Client: The target is a saccharopine dehydrogenase-like C-terminal domain-containing protein from Streptomyces.

Target sequence: MPQALPDRTIVTVVPASQGWRVDAFAPCGSDTAGVPTPSHVVAWALVADELVPGGATVEPVFYAGERTWTPEQFRAAYGDNLNVKVVPA

Starting binder: LSREEVIEFIKEVVKKLKANGVEDLAENVRGALNQVRNGRDGDEDVVKTNVREIIESIEFYRDNEYPEYAKDLNEVIRILRKEFGIKPKSQ

Folding the sequences together gives this model.
Amino acid sequence: MPQALPDRTIVTVVPASQGWRVDAFAPCGSDTAGVPTPSHVVAWALVADELVPGGATVEPVFYAGERTWTPEQFRAAYGDNLNVKVVPA
Amino acid sequence: LSREEVIEFIKEVVKKLKANGVEDLAENVRGALNQVRNGRDGDEDVVKTNVREIIESIEFYRDNEYPEYAKDLNEVIRILRKEFGIKPKSQ
Repeated sequence: MPQALPDRTIVTVVPASQGWRVDAFAPCGSDTAGVPTPSHVVAWALVADELVPGGATVEPVFYAGERTWTPEQFRAAYGDNLNVKVVPA
Repeated sequence: LSREEVIEFIKEVVKKLKANGVEDLAENVRGALNQVRNGRDGDEDVVKTNVREIIESIEFYRDNEYPEYAKDLNEVIRILRKEFGIKPKSQ
């Protein structure tokens, strides 16, 4: 097969109500200098994910710095060791 | 083990963790999968630093939160050290 299938694919994105934000952290407490601080969630992405029971999950689309990110995009930019967690604002 | 077999093993560890609700660790092990799968030809020092941080995060969870997964996690760590030429930490 010449085509590589991604493990995660965004299926749809819907606007989020206010009241949610994202925290990002390194589990071992390593330095996150230069990582923009996440803030509010603006949308929810339905993500097809073959590694998750049921094959899909809901992930936040959130601001950090001057743009929006998915958790996968944020980790790709700033470190695969970062956890991203949705919390009440 | 072949590269493909290594990738499948790490995928199975992620699936197991997700199935048991161990979401944070599962994402860190998926970070290991991303590194093995995407094995970038970028700056070797940057790649090794990224992989070392993933190893450290997995070690944190193995030691402090999820010792019951130590067998699988040790194998993931071993794979990362071998694939990227990263020596165990000296104390």

Consultant: All structures and binding effects here are computed, not measured.

Client: What does K18Y, in the binder's first helix, do?

Consultant: Predicted affinity stays about the same. K18 rests on the target's V52, close to the like charge of its R8. Tyrosine keeps the V52 contact, adds the target's L51 and hydrogen-bonds to R8. However, binder D24 loses its contacts with the target's N83 and K85, which may cancel any benefit. The starting sequence remains the working design.

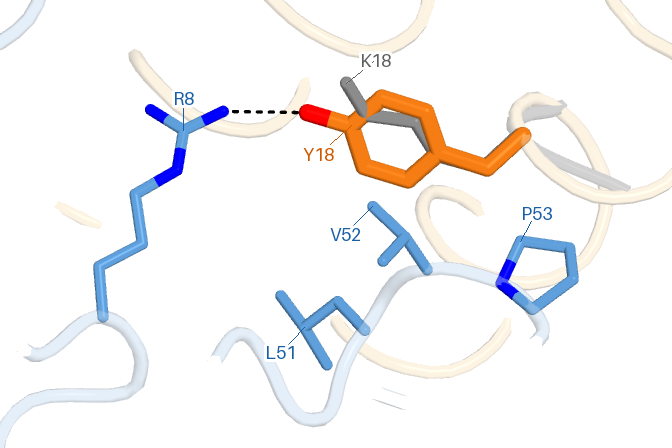
K18Y beside target R8, L51, V52 and P53, with the old side chain gray, the new one orange and target residues blue. These views use one predicted model apiece and draw its polar contacts as dashes; only those that persist from model to model count as bonds in the text.

Client: What about V14M in the first helix with R30K in the second?

Consultant: Predicted affinity decreases sharply, and the binder has no reliable placement. In the working design both residues lean on the target's L51, and R30 also lies against target R8 and forms a salt bridge with D49. Methionine may crowd this patch, or lysine may poorly replace arginine's broad, flat tip. Neither can be singled out, and both are dropped.

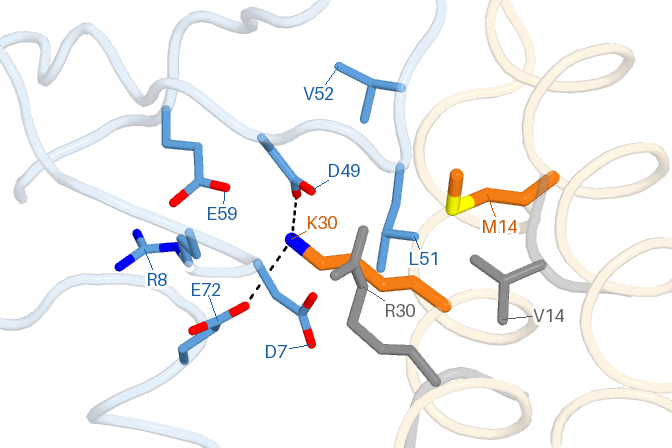
V14M and R30K near target residues including R8, D49 and L51.

Client: And V14A with A19T, both in the first helix?

Consultant: There is a large decrease in predicted affinity. A14 still touches the target's L51, while T19 gives up alanine's faint contact with target P53. Binder K11 leaves L51 and R37 loses its salt bridge to target D7, although K18 gains one to target D49 and E56 meets target C28. Valine may be the size that fits L51, but each substitution at 14 comes with a second mutation. Neither change is kept.

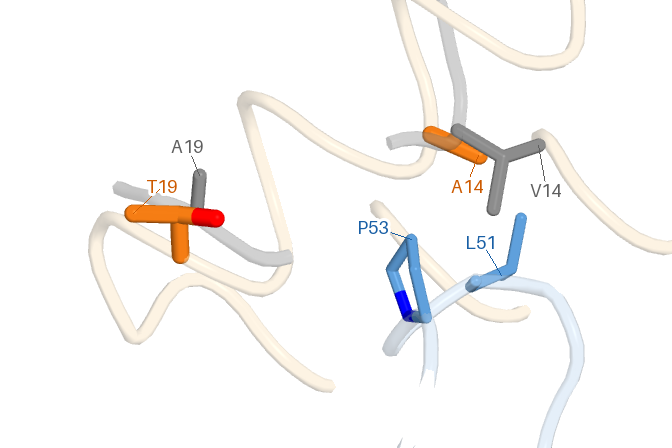
V14A and A19T with target L51 and P53.

Client: How does E53S, in the third helix, fare?

Consultant: It leaves predicted affinity essentially unchanged. Glutamate only grazes the target's N81, whereas the shorter serine settles against it. That small gain in contact brings no evident advantage, so E53 stays.

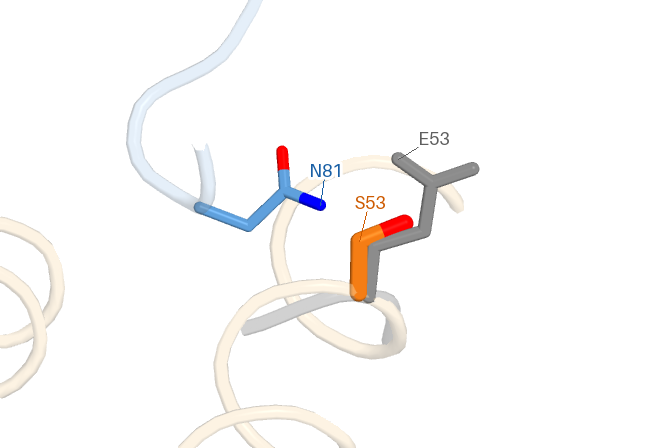
E53S beside target N81.

Client: What happens with K15R in the first helix and F60M in the third?

Consultant: Predicted affinity increases. Arginine keeps lysine's contact with the target's L51 and adds a salt bridge to its E50. Methionine retains phenylalanine's contact with target P27 but releases C28. Meanwhile, binder E53 meets that C28, S57 hydrogen-bonds to its backbone, and I54 reaches target N81. A flexible side chain replacing the bulky ring may let the third helix seat better, though the credit belongs to the pair. Both enter the working design.

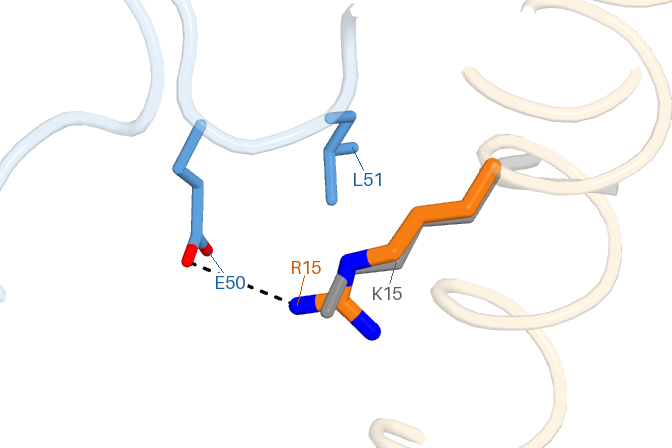
K15R with target E50 and L51.

Client: What does E56Q do in the third helix?

Consultant: Predicted affinity holds level. Glutamate and glutamine both just brush the target's C28, so the negative charge seems to matter little at this edge of the interface. The working design keeps E56.

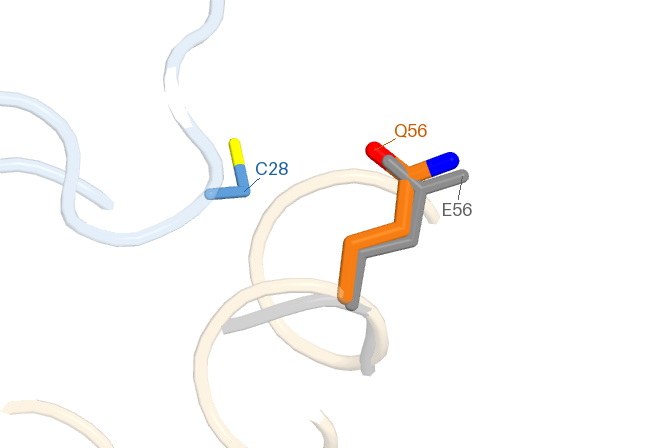
E56Q near target C28.

Client: How about E27Q with N28T, in the second helix?

Consultant: Together they increase predicted affinity. E27 forms salt bridges with the target's R8 and R75. Glutamine instead hydrogen-bonds to R75 and to the backbone of target V84, and lies against target N83. Its amide can donate a hydrogen bond as well as accept one, which may suit an exposed strand backbone. T28 preserves asparagine's hydrogen bond to N83.

Elsewhere, binder D24 bonds to N83 through its backbone, N34 bonds to target D80, and K18 is no longer close to target R8. The two mutations' shares cannot be separated, and both are carried forward.

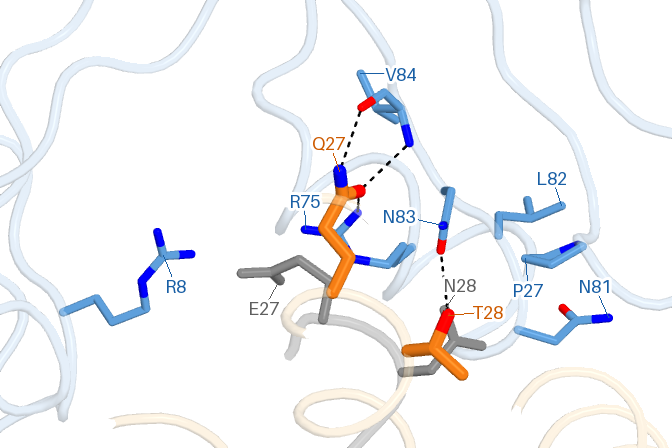
E27Q and N28T among target residues including R8, R75, N83 and V84.

Client: What does K18Y do in this new background?

Consultant: Predicted affinity again barely moves. Lysine touches only the target's V52, while tyrosine spreads across its L51, V52 and P53, and binder R15 pairs with target E50. Covering more of this greasy loop from position 18 apparently earns little, so K18 remains.

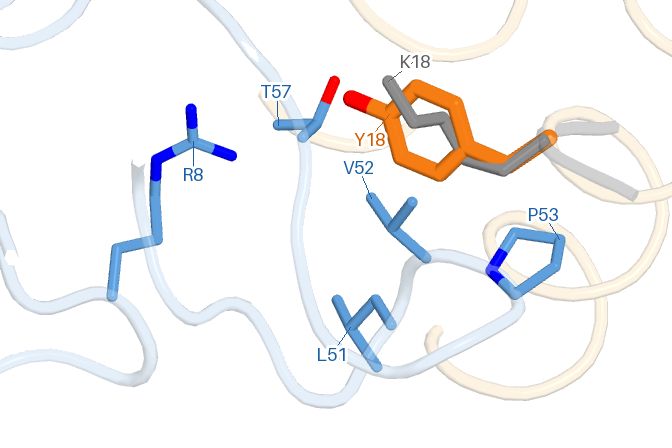
K18Y with target R8, L51, V52, P53 and T57.

Client: And Q35Y in the second helix with S57L in the third?

Consultant: Predicted affinity decreases steeply, with no trustworthy model of the complex. In the working design, Q35 hydrogen-bonds to the target's D80, and S57 sits against target P27 while bonding to the C28 backbone. Leucine's side chain cannot make that bond, and both replacements are bulkier. Lost polar contacts or crowding could be responsible, at either position. The pair is discarded.

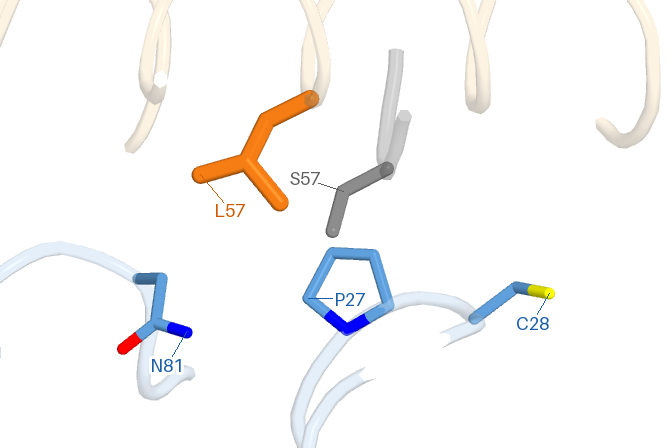
S57L beside target P27, C28 and N81.

Client: What about N50T, in the third helix?

Consultant: This mutation increases predicted affinity. Asparagine has no lasting contact with the target, but threonine nestles against the target's D80 and N81. Its compact, branched side chain probably fills a small gap beside that loop. As the only change, it can take the credit, and it joins the working design.

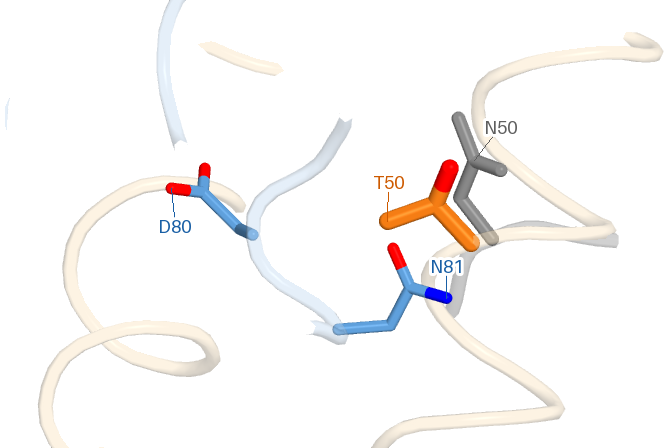
N50T with target D80 and N81.

Client: How does Q27L, in the second helix, compare?

Consultant: Predicted affinity decreases. Leucine lies against the target's R75 and N83, and its backbone hydrogen-bonds to R75, but its side chain cannot reproduce glutamine's bonds to R75 and the target's V84 backbone. This suggests the site rewards hydrogen bonding over nonpolar bulk. Q27 stays.

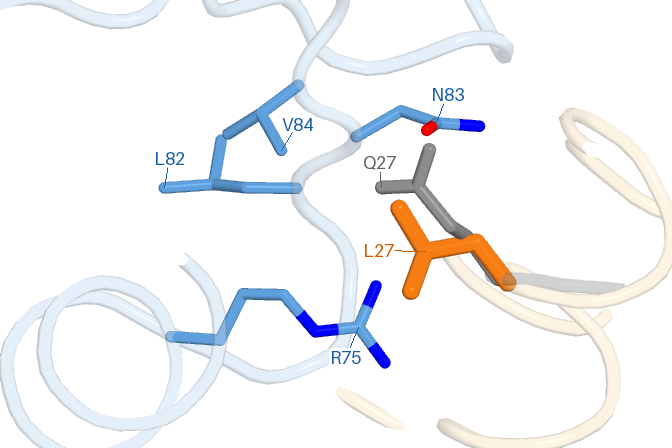
Q27L with target R75, L82, N83 and V84.

Client: What comes of D24L in the second helix with T50L in the third?

Consultant: The decrease in predicted affinity is large, and the binder's position becomes uncertain. D24 bonds to the target's N83 through its backbone, which leucine could in principle also do, so that contact offers no clear explanation. At 50, leucine may be too large for the space threonine occupies beside target D80 and N81. Either mutation could be the cause, and neither is adopted.

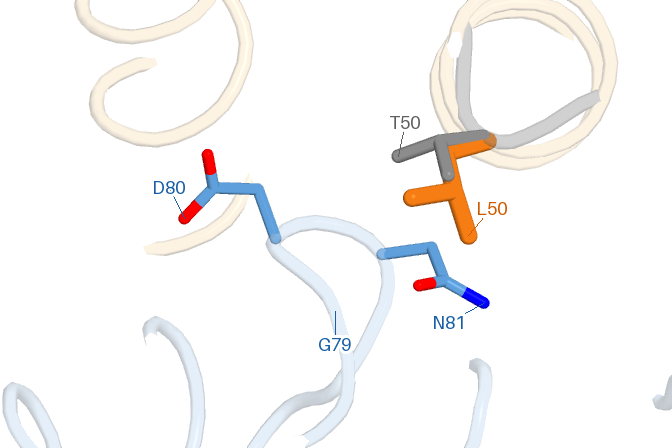
T50L laid onto the working design's pose, with target G79, D80 and N81.

Client: What does E56A do in the third helix?

Consultant: Predicted affinity is much the same. Alanine makes fuller contact with the target's C28 than glutamate's glancing touch, but to no apparent benefit. The working design is unchanged.

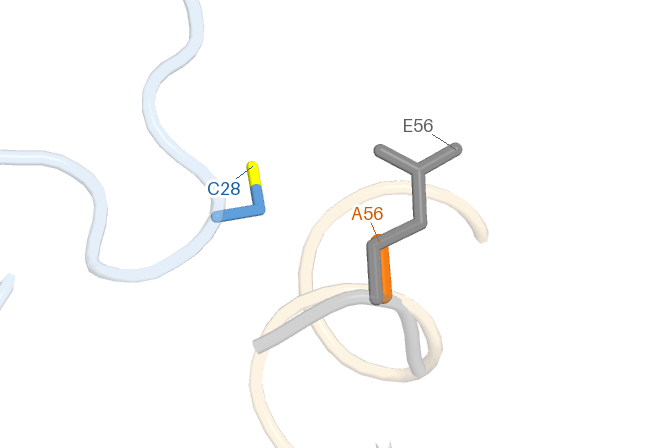
E56A beside target C28.

Client: And E56R, which reverses the charge there?

Consultant: There is no real change in predicted affinity. Arginine rests on the target's C28, while binder T50 loses contact with target N81. Negative, neutral, small and positive side chains all fare alike at 56, so it looks permissive. E56 is retained.

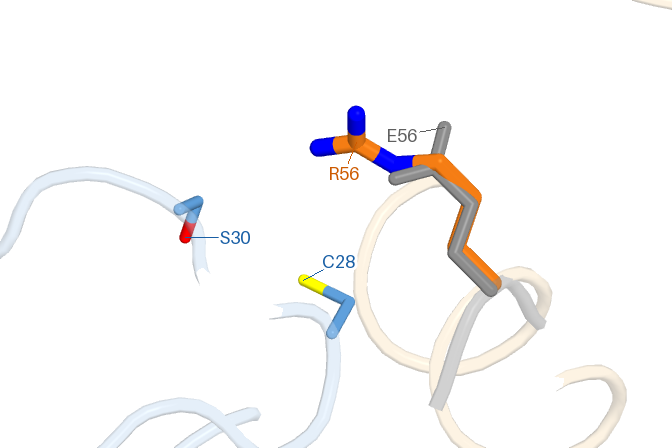
E56R with target C28 and S30.

Client: What about R37S, in the second helix?

Consultant: Predicted affinity remains about where it is. Serine loses arginine's salt bridge to the target's D7 and makes no stable contact in its place. Binder R15 pairs with target E50 and E56 meets target C28, so either these compensate or the D7 bridge contributes little. R37 stays.

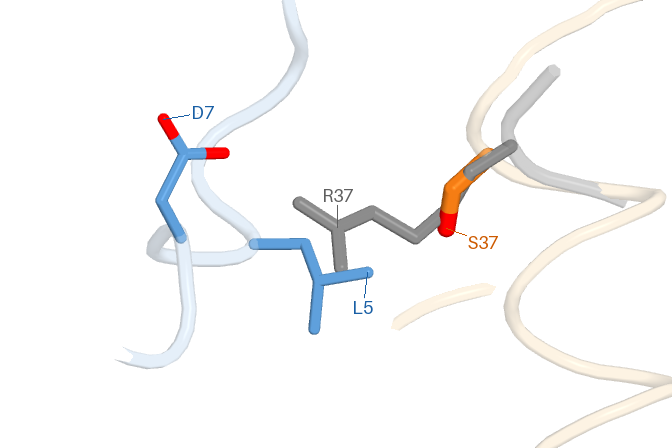
R37S near target L5 and D7.

Client: How does N34I, in the same helix, turn out?

Consultant: Predicted affinity decreases greatly, and no dependable binding arrangement emerges. N34 both touches and hydrogen-bonds to the target's D80. Isoleucine would put a branched hydrocarbon beside that carboxylate and remove a bonding partner, a plausible reason for the loss. The working design keeps N34.

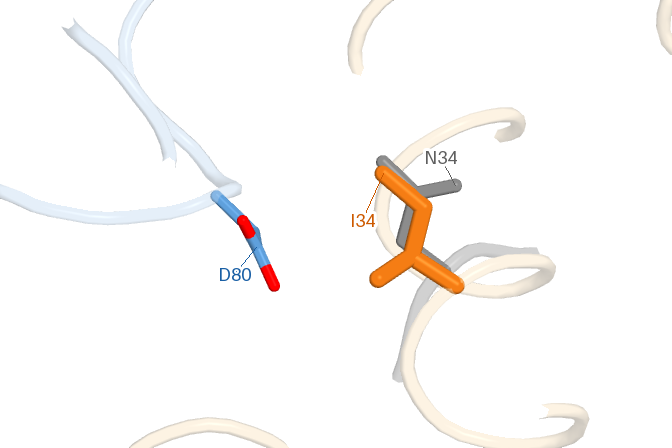
N34I beside target D80.

Client: And Q35L, one position along?

Consultant: It brings a sharp decrease in predicted affinity, with the binder's placement again in doubt. Q35 also hydrogen-bonds to the target's D80, which leucine's side chain cannot do. Together with the earlier variant containing Q35Y, this suggests D80 favors an amide partner here. Q35 is kept.

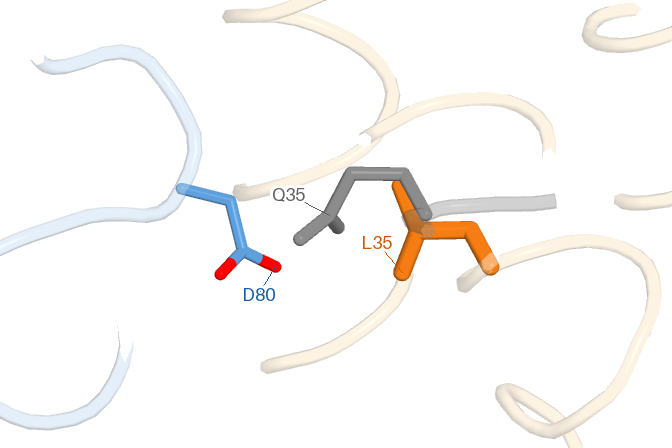
Q35L beside target D80.

Client: Which design comes out best overall?

Consultant: The working design carrying K15R, E27Q, N28T, N50T and F60M. Its predicted affinity is far higher than the starting binder's, and its interface is modelled with confidence.

Final sequence: LSREEVIEFIKEVVRKLKANGVEDLAQTVRGALNQVRNGRDGDEDVVKTTVREIIESIEMYRDNEYPEYAKDLNEVIRILRKEFGIKPKSQ

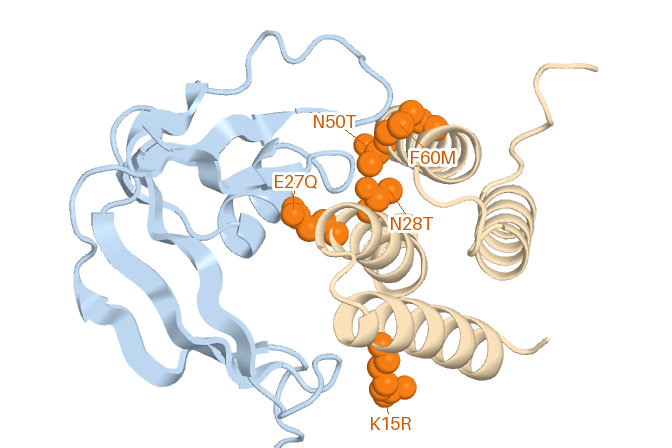
The whole final complex, with the target pale blue, the binder pale orange and side chains that differ from the start as orange spheres.

Client: So what does this target want from a binder?

Consultant: The predictions favor polar partners along the target's stretch from R75 to V84. Binder N34 and Q35 supply amides to target D80, and Q27 bonds to target R75 and the V84 backbone. Binder T28, Y61 and the D24 backbone bond to target N83, while a compact threonine at binder position 50 fits against target D80 and N81.

Around the target's L51, the favored arrangement is binder V14 flanked by K11, R15 and R30, with salt bridges available to target D49 and E50. At the target's P27 and C28, it is a small, hydrogen-bonding S57 beside a flexible M60. The evidence for binder positions 14, 15, 24, 28, 30, 57 and 60 comes only from paired mutations, so those preferences are less certain.

The substitutions tried at binder positions 18, 37, 53 and 56 make little predicted difference. What the predictions disfavor most clearly is replacing the amides at 27, 34 or 35 with hydrocarbon side chains, and added bulk at 50 or 57 also looks risky.